The target is bacterial dephospho-CoA kinase, and the binder is an antibody Fv with a heavy chain (HC) and a light chain (LC), each numbered sequentially from its own first residue.

Target sequence: MKRKFLLVGLTGGIGSGKSTVSRMFRDLSCLIIDADLLAREVVEPGEPAYAKIVAEFGKQILDAEGQIDRKKLGAVIFGDAAKRKRLEEFTHPEIRQRQAAILAEVITEGFEGIAIFDAALLVETGGAKTMDRLVVVYADEAAQLRRIMLRDDIPEAEALQKIRSQMPLSLKVKQAHYVVDNSSAREETERRVREVYQALLADLKAHQATPA

Starting binder: VH: DVQLQESGPSLVKPSQTLSLTCSVTGDVYYGRAISWIRKFPGNRLEYMGYVKMWVLKTYNPSLKSRISITRDTSKNQYYLDLNSVTTEDTATYYCANQMLDYWGQGTLVTVSA VL: DIVLTQSPATLSVTPGNSVSLSCRASQSEGEFHHWYQQKSHESPRLLIKYVINRASGIPSRFRGRGRGTRFRLSINSVETEDFGMYFCQQDAVFVTTFGGGTKLEIK

Here is the predicted structure of the unmutated complex.
């Protein structure tokens, strides 16, 4: 079944301002699918991954209400690639299944618009390959640094370490169909988002015109 | 342009389920997302949650165990169910679009024995 | 959750004078800060979105400003139709939250 909507991945780097751009697309009436919320949902009590996570990492990662405390879990897996991989083995199949269910519903509803899949790690996970288009939010290192320092209340050296521990933003940009530069004033970013939105509408029309 | 109108009972007894309907008219909005917000007697506003599609729902964590927001696309209606109400759920209930720039007129629901 | 604290709780003003309403956040909102007006027996009305951008039909006497955790709404030359409640909103971190409101009333 050929979908009648354009599926657009939205990603960026730490401190690039992806959330700013995502809201600009929301304000233009794009359907936003927030991958962070999906990732939280799949680890709620009663979900298949919850029991596996608790069995693997122990009850000490739970809060008083029995929910997985993301800070506690983060501390357990911090700096331990093997533990992080185990967590991903429990959660990624459930996230993919939830994503597929959302897409099936969007098709069944007959949605004919632009759906934005908002995910920080879209390129790293290989998810970008499943998108009709990829939009990358770019910011120069100075802007990233300033935003991370303010957001996390951390010194420059620590913020720089966070930037440089991720896949370089330049590599993500090379894979993008469209880039939104968010290094400057909000008004310039908004103008660029509107330009990209118009291009995505044209892509949507071309997509809808193509025989199955 | 979108127009929204809340409807439902004005009085609900404690421990019952509060059920409200938001009827949407006007031009179809991409995503068809509706939010529910309530205002308590002391003028405090609380965002309750939203629904875009059957699967795309998000609720205020403080209400998550008691709330359900659903929709019927054939009727262009959205539903709020709040279970196990108490007198503390007495409020004016609004539906609004996701950006909160179009609001219904609101409906006062009193929870009283 | 981000807690929004509005001050003052009540602001009495003679029409024609100018006022400024404050909203403070417990953590940074970036630019995801909005303002609403609610008059008696009416629904909330969006005034300002993204700190400075007036919604459609909002008079130029309403101006927003701020950054990070500190935001203000100014009303130049208050008119009689401006009296009512004013709420700030953060849209940076789910769940979106509102300030407790400032009542603007006639002096």
């Amino acid at each position: 079944m050929k979908r009648k909507f354009l599926l657009v991945g939205l990603t960026g780097g730490i401190g690039s301002g992806k959330s700013t751009v995502s809201r600009m697309f929301r304000d233009l009436s794009c359907l936003i699918i927030d991958a962070d919320l999906l990732a939280r949902e799949v680890v709620e009590p009663g979900e298949p991954a919850y029991a596996k996570i608790v069995a693997e990492f122990g009850k000490q990662i739970l809060d008083a209400e029995g929910q997985i405390d993301r800070k506690k879990l983060g501390a357990v897996i911090f700096g331990d690639a093997a533990k992080r991989k185990r967590l991903e083995e429990f959660t990624h199949p459930e996230i993919r299944q939830r994503q597929a269910a959302i897409l099936a519903e969007v098709i069944t509803e007959g949605f004919e618009g632009i759906a934005i899949f908002d995910a920080a790690l879209l390129v790293e996970t290989g998810g970008a390959k499943t998108m009709d288009r990829l939009v990358v939010v770019y910011a120069d290192e100075a802007a990233q640094l300033r935003r991370i320092m303010l957001r996390d209340d951390i010194p420059e050296a620590e913020a720089l370490q966070k930037i440089r521990s991720q896949m370089p933003l330049s590599l993500k940009v090379k894979q993008a169909h469209y880039v939104v530069d968010n290094s400057s004033a909000r008004e310039e970013t908004e103008r660029r988002v509107r330009e990209v939105y118009q291009a995505l509408l044209a892509d949507l029309k071309a997509h809808q015109a193509t025989p199955a | 342009d979108v127009q929204l109108q809340e409807s439902g009972p004005s009085l609900v007894k404690p421990s019952q389920t509060l059920s409200l309907t938001c009827s949407v008219t006007g031009d179809v909005y991409y995503g068809r997302a509706i939010s529910w917000i309530r205002k308590f007697p002391g003028n405090r506003l609380e965002y309750m949650g939203y629904v875009k599609m059957w699967v795309l729902k998000t609720y205020n964590p403080s209400l998550k165990s008691r709330i359900s927001i659903t929709r019927d696309t054939s009727k262009n209606q959205y539903y709020l169910d709040l279970n196990s109400v108490t007198t503390e759920d007495t409020a004016t209930y609004y539906c609004a679009n996701q950006m909160l720039d179009y609001w219904g007129q609101g409906t006062l629901v009193t929870v009283s024995a | 959750d981000i807690v929004l604290t509005q001050s003052p709780a009540t602001l009495s003003v003679t029409p024609g004078n100018s006022v400024s309403l404050s909203c403070r956040a417990s953590q940074s909102e970036g630019e995801f800060h909005h303002w609403y007006q609610q008059k008696s027996h009416e629904s909330p009305r969006l005034l300002i979105k993204y700190v400075i951008n007036r919604a459609s039909g909002i008079p130029s006497r309403f101006r927003g400003r701020g950054r990070g955790t500190r935001f203000r709404l100014s009303i130049n030359s208050v008119e009689t139709e401006d009296f009512g409640m004013y709420f700030c909103q953060q849209d940076a971190v789910f769940v979106t939250t509102f300030g407790g409101g400032t009542k603007l009333e006639i002096k």

The structures and the effects on binding described here are all computed: they are presumably reasonable estimates from a structure prediction model, and none has been measured.

**Variant 1: HC W54T**

The change replaces the large aromatic W54 in CDR-H2 with a small, polar threonine. The starting design has no reliably predicted placement on the target, so nothing can be said about what W54 touches.

The variant is predicted to improve binding, and T54 enters the baseline. In the new model T54 hydrogen-bonds to target E105, a helix residue. A small hydroxyl side chain probably suits this acidic neighbour better than a bulky indole, though without a starting pose the comparison is only partial.

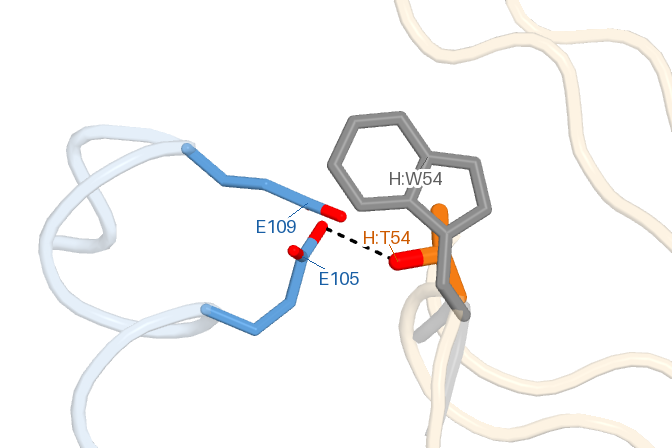
HC W54T in CDR-H2, with the old side chain in gray, the new one in orange and target residues E105 and E109 in blue. Throughout, dashed lines are the polar contacts of just the one model drawn; only those that persist from model to model count as bonds in the text.

**Variant 2: LC V93E**

This change puts a negative charge in CDR-L3 in place of a small hydrophobic residue. V93 makes no lasting contact with the target in the baseline.

Binding is again predicted to improve, and E93 is kept. The new glutamate has no lasting contact of its own, but its neighbour LC F94 now rests against target D34 and R40. The contacts do not fully explain the gain; a general attraction between E93 and the arginines on this face of the target is one possibility.

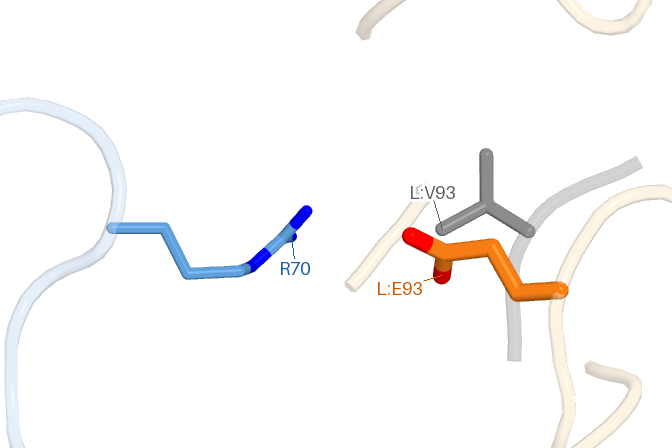
LC V93E in CDR-L3, shown near target residue R70.

**Variant 3: HC R32F + HC T54M + LC D91K**

Three contacting residues change together. In the baseline, HC R32 in CDR-H1 lies against target F111. HC T54 now engages target E109, through hydrogen bonds from both its backbone and its side chain. LC D91 in CDR-L3 forms a salt bridge with target R23 and R26, and its backbone hydrogen-bonds to R23.

The variant ranks far lower, and the baseline stands. No dependable placement on the target is predicted, so the new side chains cannot be assigned contacts. D91K would set a positive charge before two arginines, which probably repel it, but the three changes arrive together and their shares of the loss cannot be separated.

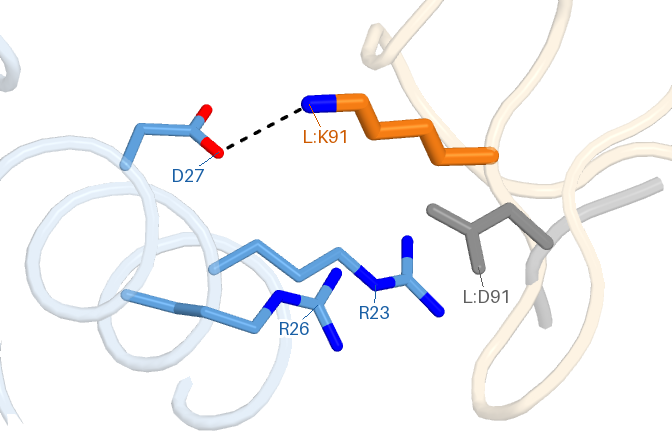
LC D91K in CDR-L3, facing target residues R23, R26 and D27.

**Variant 4: HC A33E**

A33 sits in CDR-H1 and makes no lasting contact with the target. The change gives it a longer, negatively charged side chain.

Predicted binding is essentially unchanged, and the baseline keeps A33. E33 finds no lasting contact either, which fits a position that has little direct part in the interface.

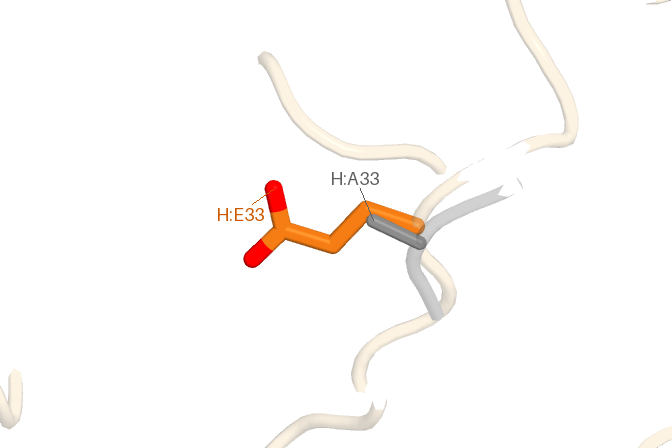
HC A33E in CDR-H1, with no target residue close enough to be drawn.

**Variant 5: LC D91E + LC F94G**

Both changes fall in CDR-L3. D91 holds the salt bridge with target R23 and R26, along with its backbone hydrogen bond to R23. F94 packs against target D34, D36, L37 and R40. The first change lengthens an acidic side chain; the second removes an aromatic one.

The pair is predicted to improve binding, and both changes join the baseline. E91 keeps the salt bridge with R23 and R26 but not the backbone hydrogen bond, while G94 only grazes L37. LC E93 now forms a salt bridge with target R40. On the other side of the ledger, LC E31 loses its hydrogen bond to T20 and its salt bridge with R186. Removing the phenyl ring may free R40 to pair with E93, but the two changes are not tested apart.

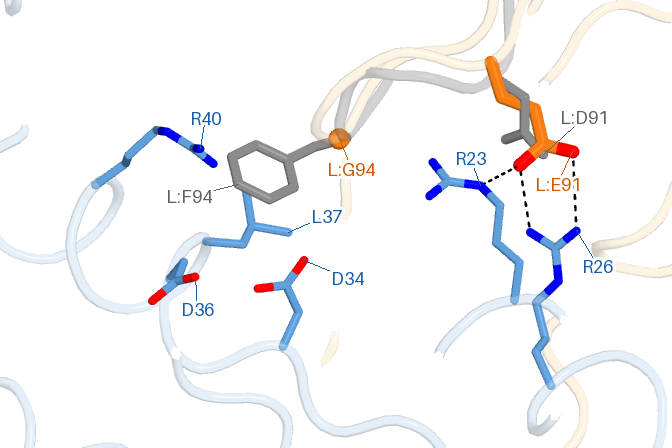
LC D91E and F94G in CDR-L3, among target residues R23, R26, D34, D36, L37 and R40.

**Variant 6: HC M53L + HC V55L + LC N53T**

Two changes adjust hydrophobic residues in CDR-H2, and one swaps a polar residue in CDR-L2. HC M53 packs against target V106 and E109, HC V55 against target I102, and LC N53 makes only a slight contact with target R186.

The variant ranks higher, and all three changes are carried forward. HC L55 covers both A101 and I102, and its backbone hydrogen-bonds to E105. HC L53 now lies against E105, and the backbone of HC T54 also bonds to that residue. LC T53 has no lasting contact. The larger side chain at HC 55 probably fills the hydrophobic patch better, although the gain belongs to the set.

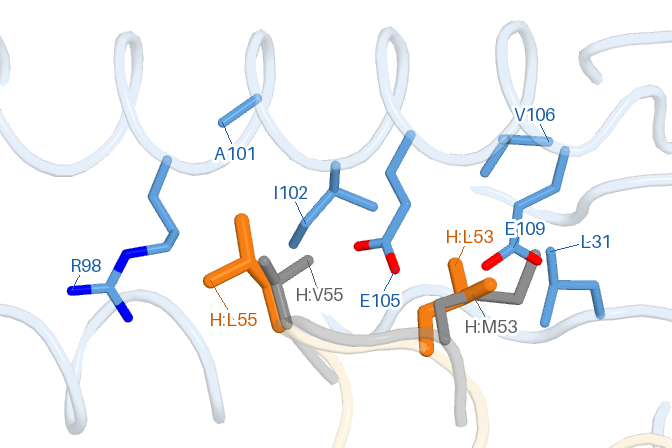
HC M53L and V55L in CDR-H2, near target residues L31, R98, A101, I102, E105, V106 and E109.

**Variant 7: HC Y50W + HC L53Y + HC T54Y**

All three changes place large aromatic residues in CDR-H2. Y50 brushes target L37, L53 packs against target E105, and T54 bonds to E105 through both backbone and side chain.

This variant is predicted to impair binding, and the baseline is retained. Y53 does reach more of the target, touching L31, E105, V106 and E109. Y54, however, keeps only its backbone bond to E105, and W50 has no lasting contact. Elsewhere, HC K52 loses its hydrogen bond to the backbone of I32, HC Q98 loses its packing on R26, and HC L56 moves from I102 to L31. The added bulk probably disturbs the loop's other contacts, but no single change can be blamed.

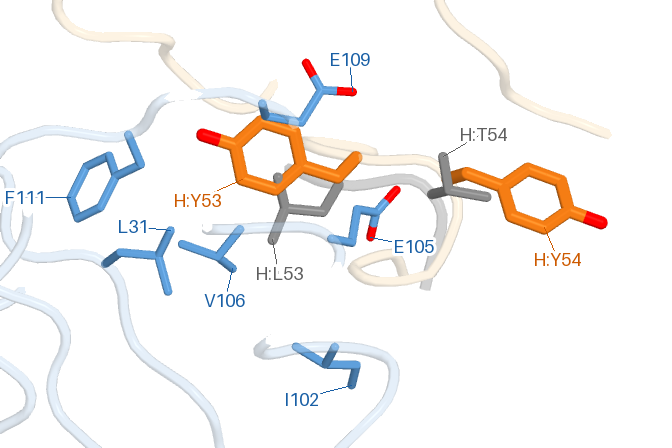
HC L53Y and T54Y in CDR-H2, near target residues L31, I102, E105, V106, E109 and F111.

**Variant 8: HC T54Q + LC E91T + LC E93T**

One change lengthens a polar side chain in CDR-H2, and two remove negative charges from CDR-L3. HC T54 bonds to target E105 through backbone and side chain, LC E91 pairs with target R23 and R26, and LC E93 pairs with R40.

The variant ranks far lower, so the baseline does not move. The prediction offers no trustworthy interface to examine. Threonine cannot form the salt bridges that both glutamates make, and losing them is a likely contributor; the share due to T54Q remains unknown.

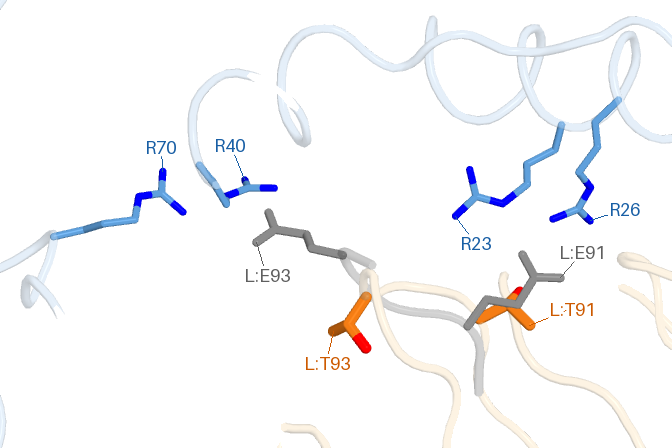
LC E91T and E93T in CDR-L3, laid onto the earlier design's pose near target residues R23, R26, R40 and R70.

**Variant 9: LC V51L**

V51 lies in CDR-L2 without lasting contact with the target. The change adds a little hydrophobic bulk.

Predicted binding stays level, and V51 remains in the baseline. L51 does not reach the target either. The neighbouring LC Y50 loses its packing on target D27, with no visible effect on the ranking.

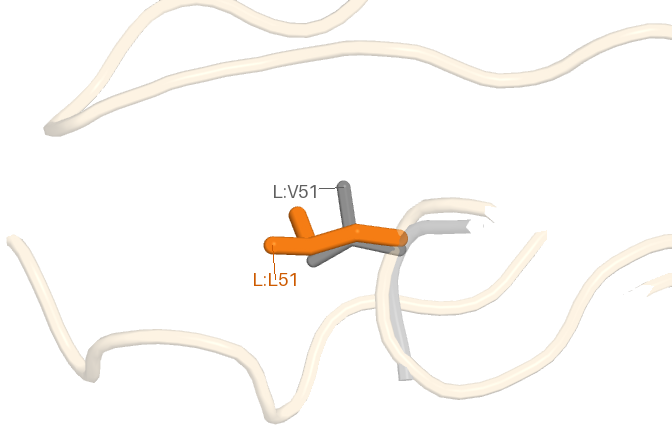
LC V51L in CDR-L2, with no target residue close enough to be drawn.

**Variant 10: HC Y30R + LC E31D + LC G94N + LC V95L**

Four changes span three loops. HC Y30 in CDR-H1, LC E31 in CDR-L1 and LC V95 in CDR-L3 have no lasting contact with the target, while LC G94 in CDR-L3 only grazes L37.

The combination is predicted to improve binding, and all four changes enter the baseline. LC N94 now packs against L37, HC R30 lightly touches D27 and S29, and the framework residue LC R67 packs against L150. LC D31 and L95 make no lasting contact. A side chain at LC 94 gives more surface than glycine, and R30 brings a positive charge near acidic D27; either may help, but the credit is shared.

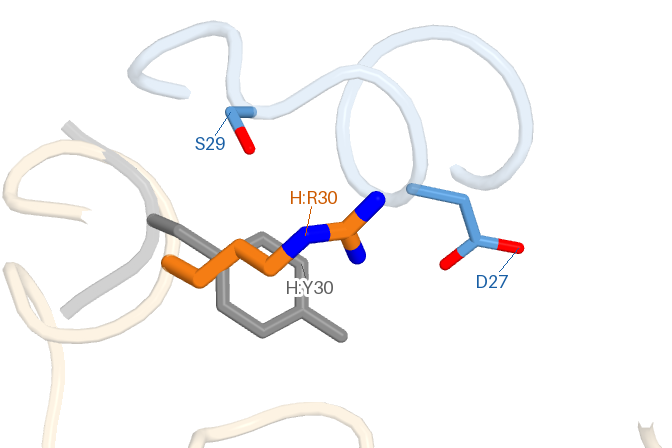
HC Y30R in CDR-H1, near target residues D27 and S29.

**Variant 11: HC A33E + HC M99G**

The A33E change returns, now joined by one in CDR-H3. A33 still has no lasting contact, whereas M99 packs against target D27.

The pair ranks far lower, and the baseline is unchanged. The binder shifts on the target: G99 has no lasting contact, E33 only skims I32, and the CDR-H2 bonds from K52 to the backbone of I32 and from the T54 backbone to E105 disappear. Since A33E alone has little effect in an earlier baseline, the loss of the M99 side chain is the likelier cause.

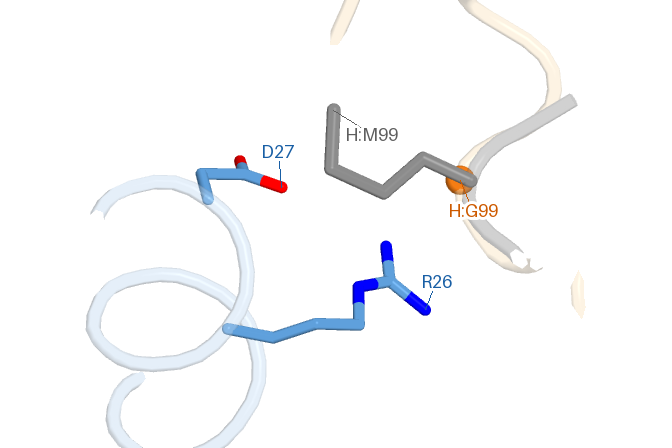
HC M99G in CDR-H3, near target residues R26 and D27.

**Variant 12: HC K52A + LC F32L**

K52 in CDR-H2 hydrogen-bonds through its side chain to the backbone of target I32. LC F32 in CDR-L1 packs against target S19, T20 and R23. Both changes shorten or trim a contacting side chain.

Binding is predicted to be impaired, and the baseline holds. A52 has no lasting contact, and L32 keeps only R23. LC R67 also leaves L150, while LC D31 gains a salt bridge with R186. Alanine cannot replace the lysine's hydrogen bond, and leucine lacks the aromatic ring; this pair alone does not show which matters more.

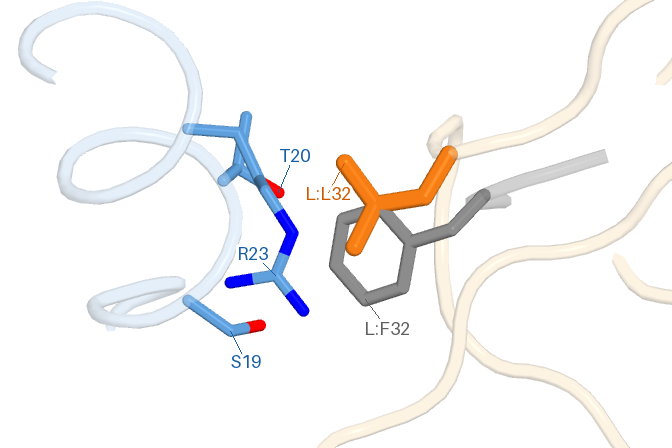
LC F32L in CDR-L1, in the paired variant, near target residues S19, T20 and R23.

**Variant 13: HC T58F + HC Q98G**

T58 in CDR-H2 makes no lasting contact, while Q98 in CDR-H3 packs against target R26. The changes add a bulky ring at one site and remove a side chain at the other.

The variant ranks far lower and is not adopted. With no dependable pose predicted, its contacts cannot be read. Glycine cannot supply the packing that Q98 gives R26, but a disruptive effect of F58 is equally possible.

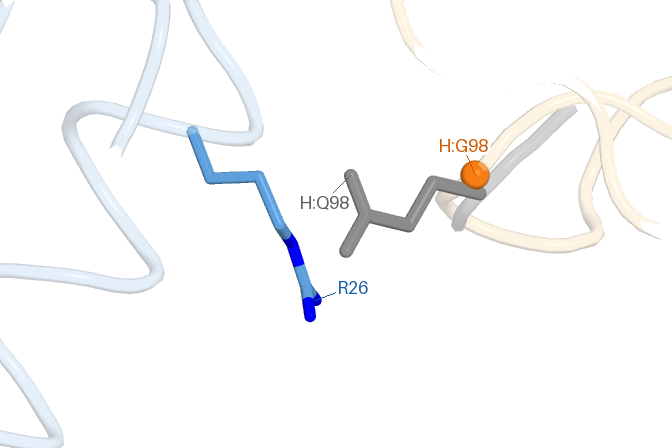
HC Q98G in CDR-H3, laid onto the earlier design's pose near target residue R26.

**Variant 14: LC V51L**

The CDR-L2 change from variant 9 is repeated on the newer baseline, where V51 still lacks lasting contact with the target.

Again there is no appreciable difference, and V51 stays. L51 makes no lasting contact; LC R67 loses its packing on L150. Position 51 seems to tolerate either aliphatic residue.

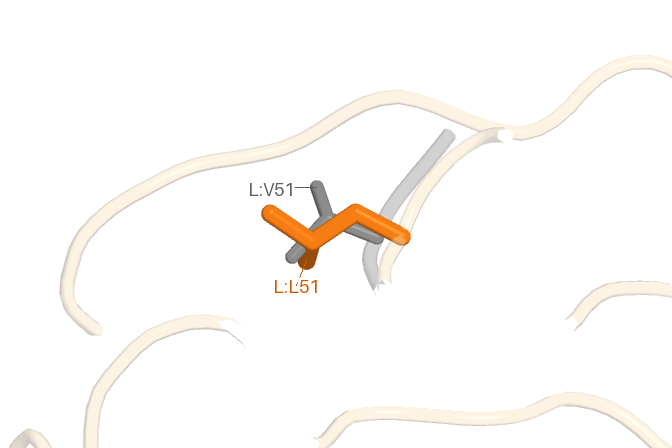
LC V51L in CDR-L2 on the newer baseline, with no target residue close enough to be drawn.

**Variant 15: LC F32L**

Here the CDR-L1 change from variant 12 stands alone. F32 packs against target S19, T20 and R23.

The variant ranks lower, and F32 is kept. L32 retains R23 but loses S19 and T20. New contacts, a salt bridge from LC D31 to R186 and a hydrogen bond from HC T73 to E109, do not make up for it in the prediction. The broad aromatic ring probably covers this surface better than leucine.

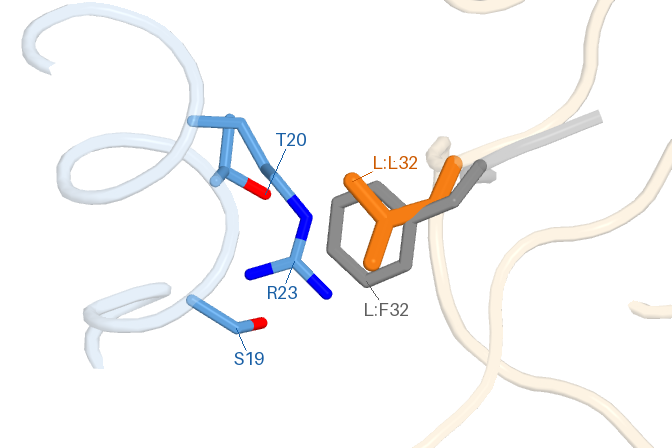
LC F32L in CDR-L1, as a single change, near target residues S19, T20 and R23.

**The resulting design**

The best design is the baseline set by variant 10, which combines the changes from variants 1, 2, 5, 6 and 10. It ranks far above the starting binder, and its interface is predicted with confidence.

Final binder: VH: DVQLQESGPSLVKPSQTLSLTCSVTGDVYRGRAISWIRKFPGNRLEYMGYVKLTLLKTYNPSLKSRISITRDTSKNQYYLDLNSVTTEDTATYYCANQMLDYWGQGTLVTVSA VL: DIVLTQSPATLSVTPGNSVSLSCRASQSEGDFHHWYQQKSHESPRLLIKYVITRASGIPSRFRGRGRGTRFRLSINSVETEDFGMYFCQQEAENLTTFGGGTKLEIK

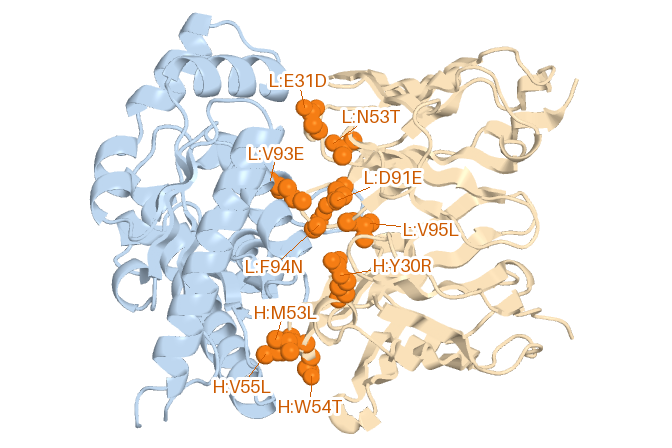
The whole final complex, with the target in pale blue, the binder in pale orange and the side chains that differ from the start as orange spheres.

**What this target wants from a binder**

The predictions favor acidic side chains in CDR-L3 opposite the target's arginines: E91 facing R23 and R26, and E93 facing R40. Aspartate also pairs at 91, but the variants that put lysine or threonine there fall sharply, always alongside other changes. LC 94 favors a modest side chain such as asparagine against L37, again judged only in combinations. In CDR-L1, F32 has the clearest support, because leucine alone lowers the ranking.

In CDR-H2, a small polar threonine at 54 suits E105, and leucines at 53 and 55 accompany a gain. Larger replacements at 54 appear only in losing combinations. K52 is worth keeping for its bond to the backbone of I32, though its own contribution is not isolated. In CDR-H3, M99 against D27 and Q98 against R26 both look important, and glycine at either is best avoided. HC 33 and LC 51 offer little to gain from the changes tried.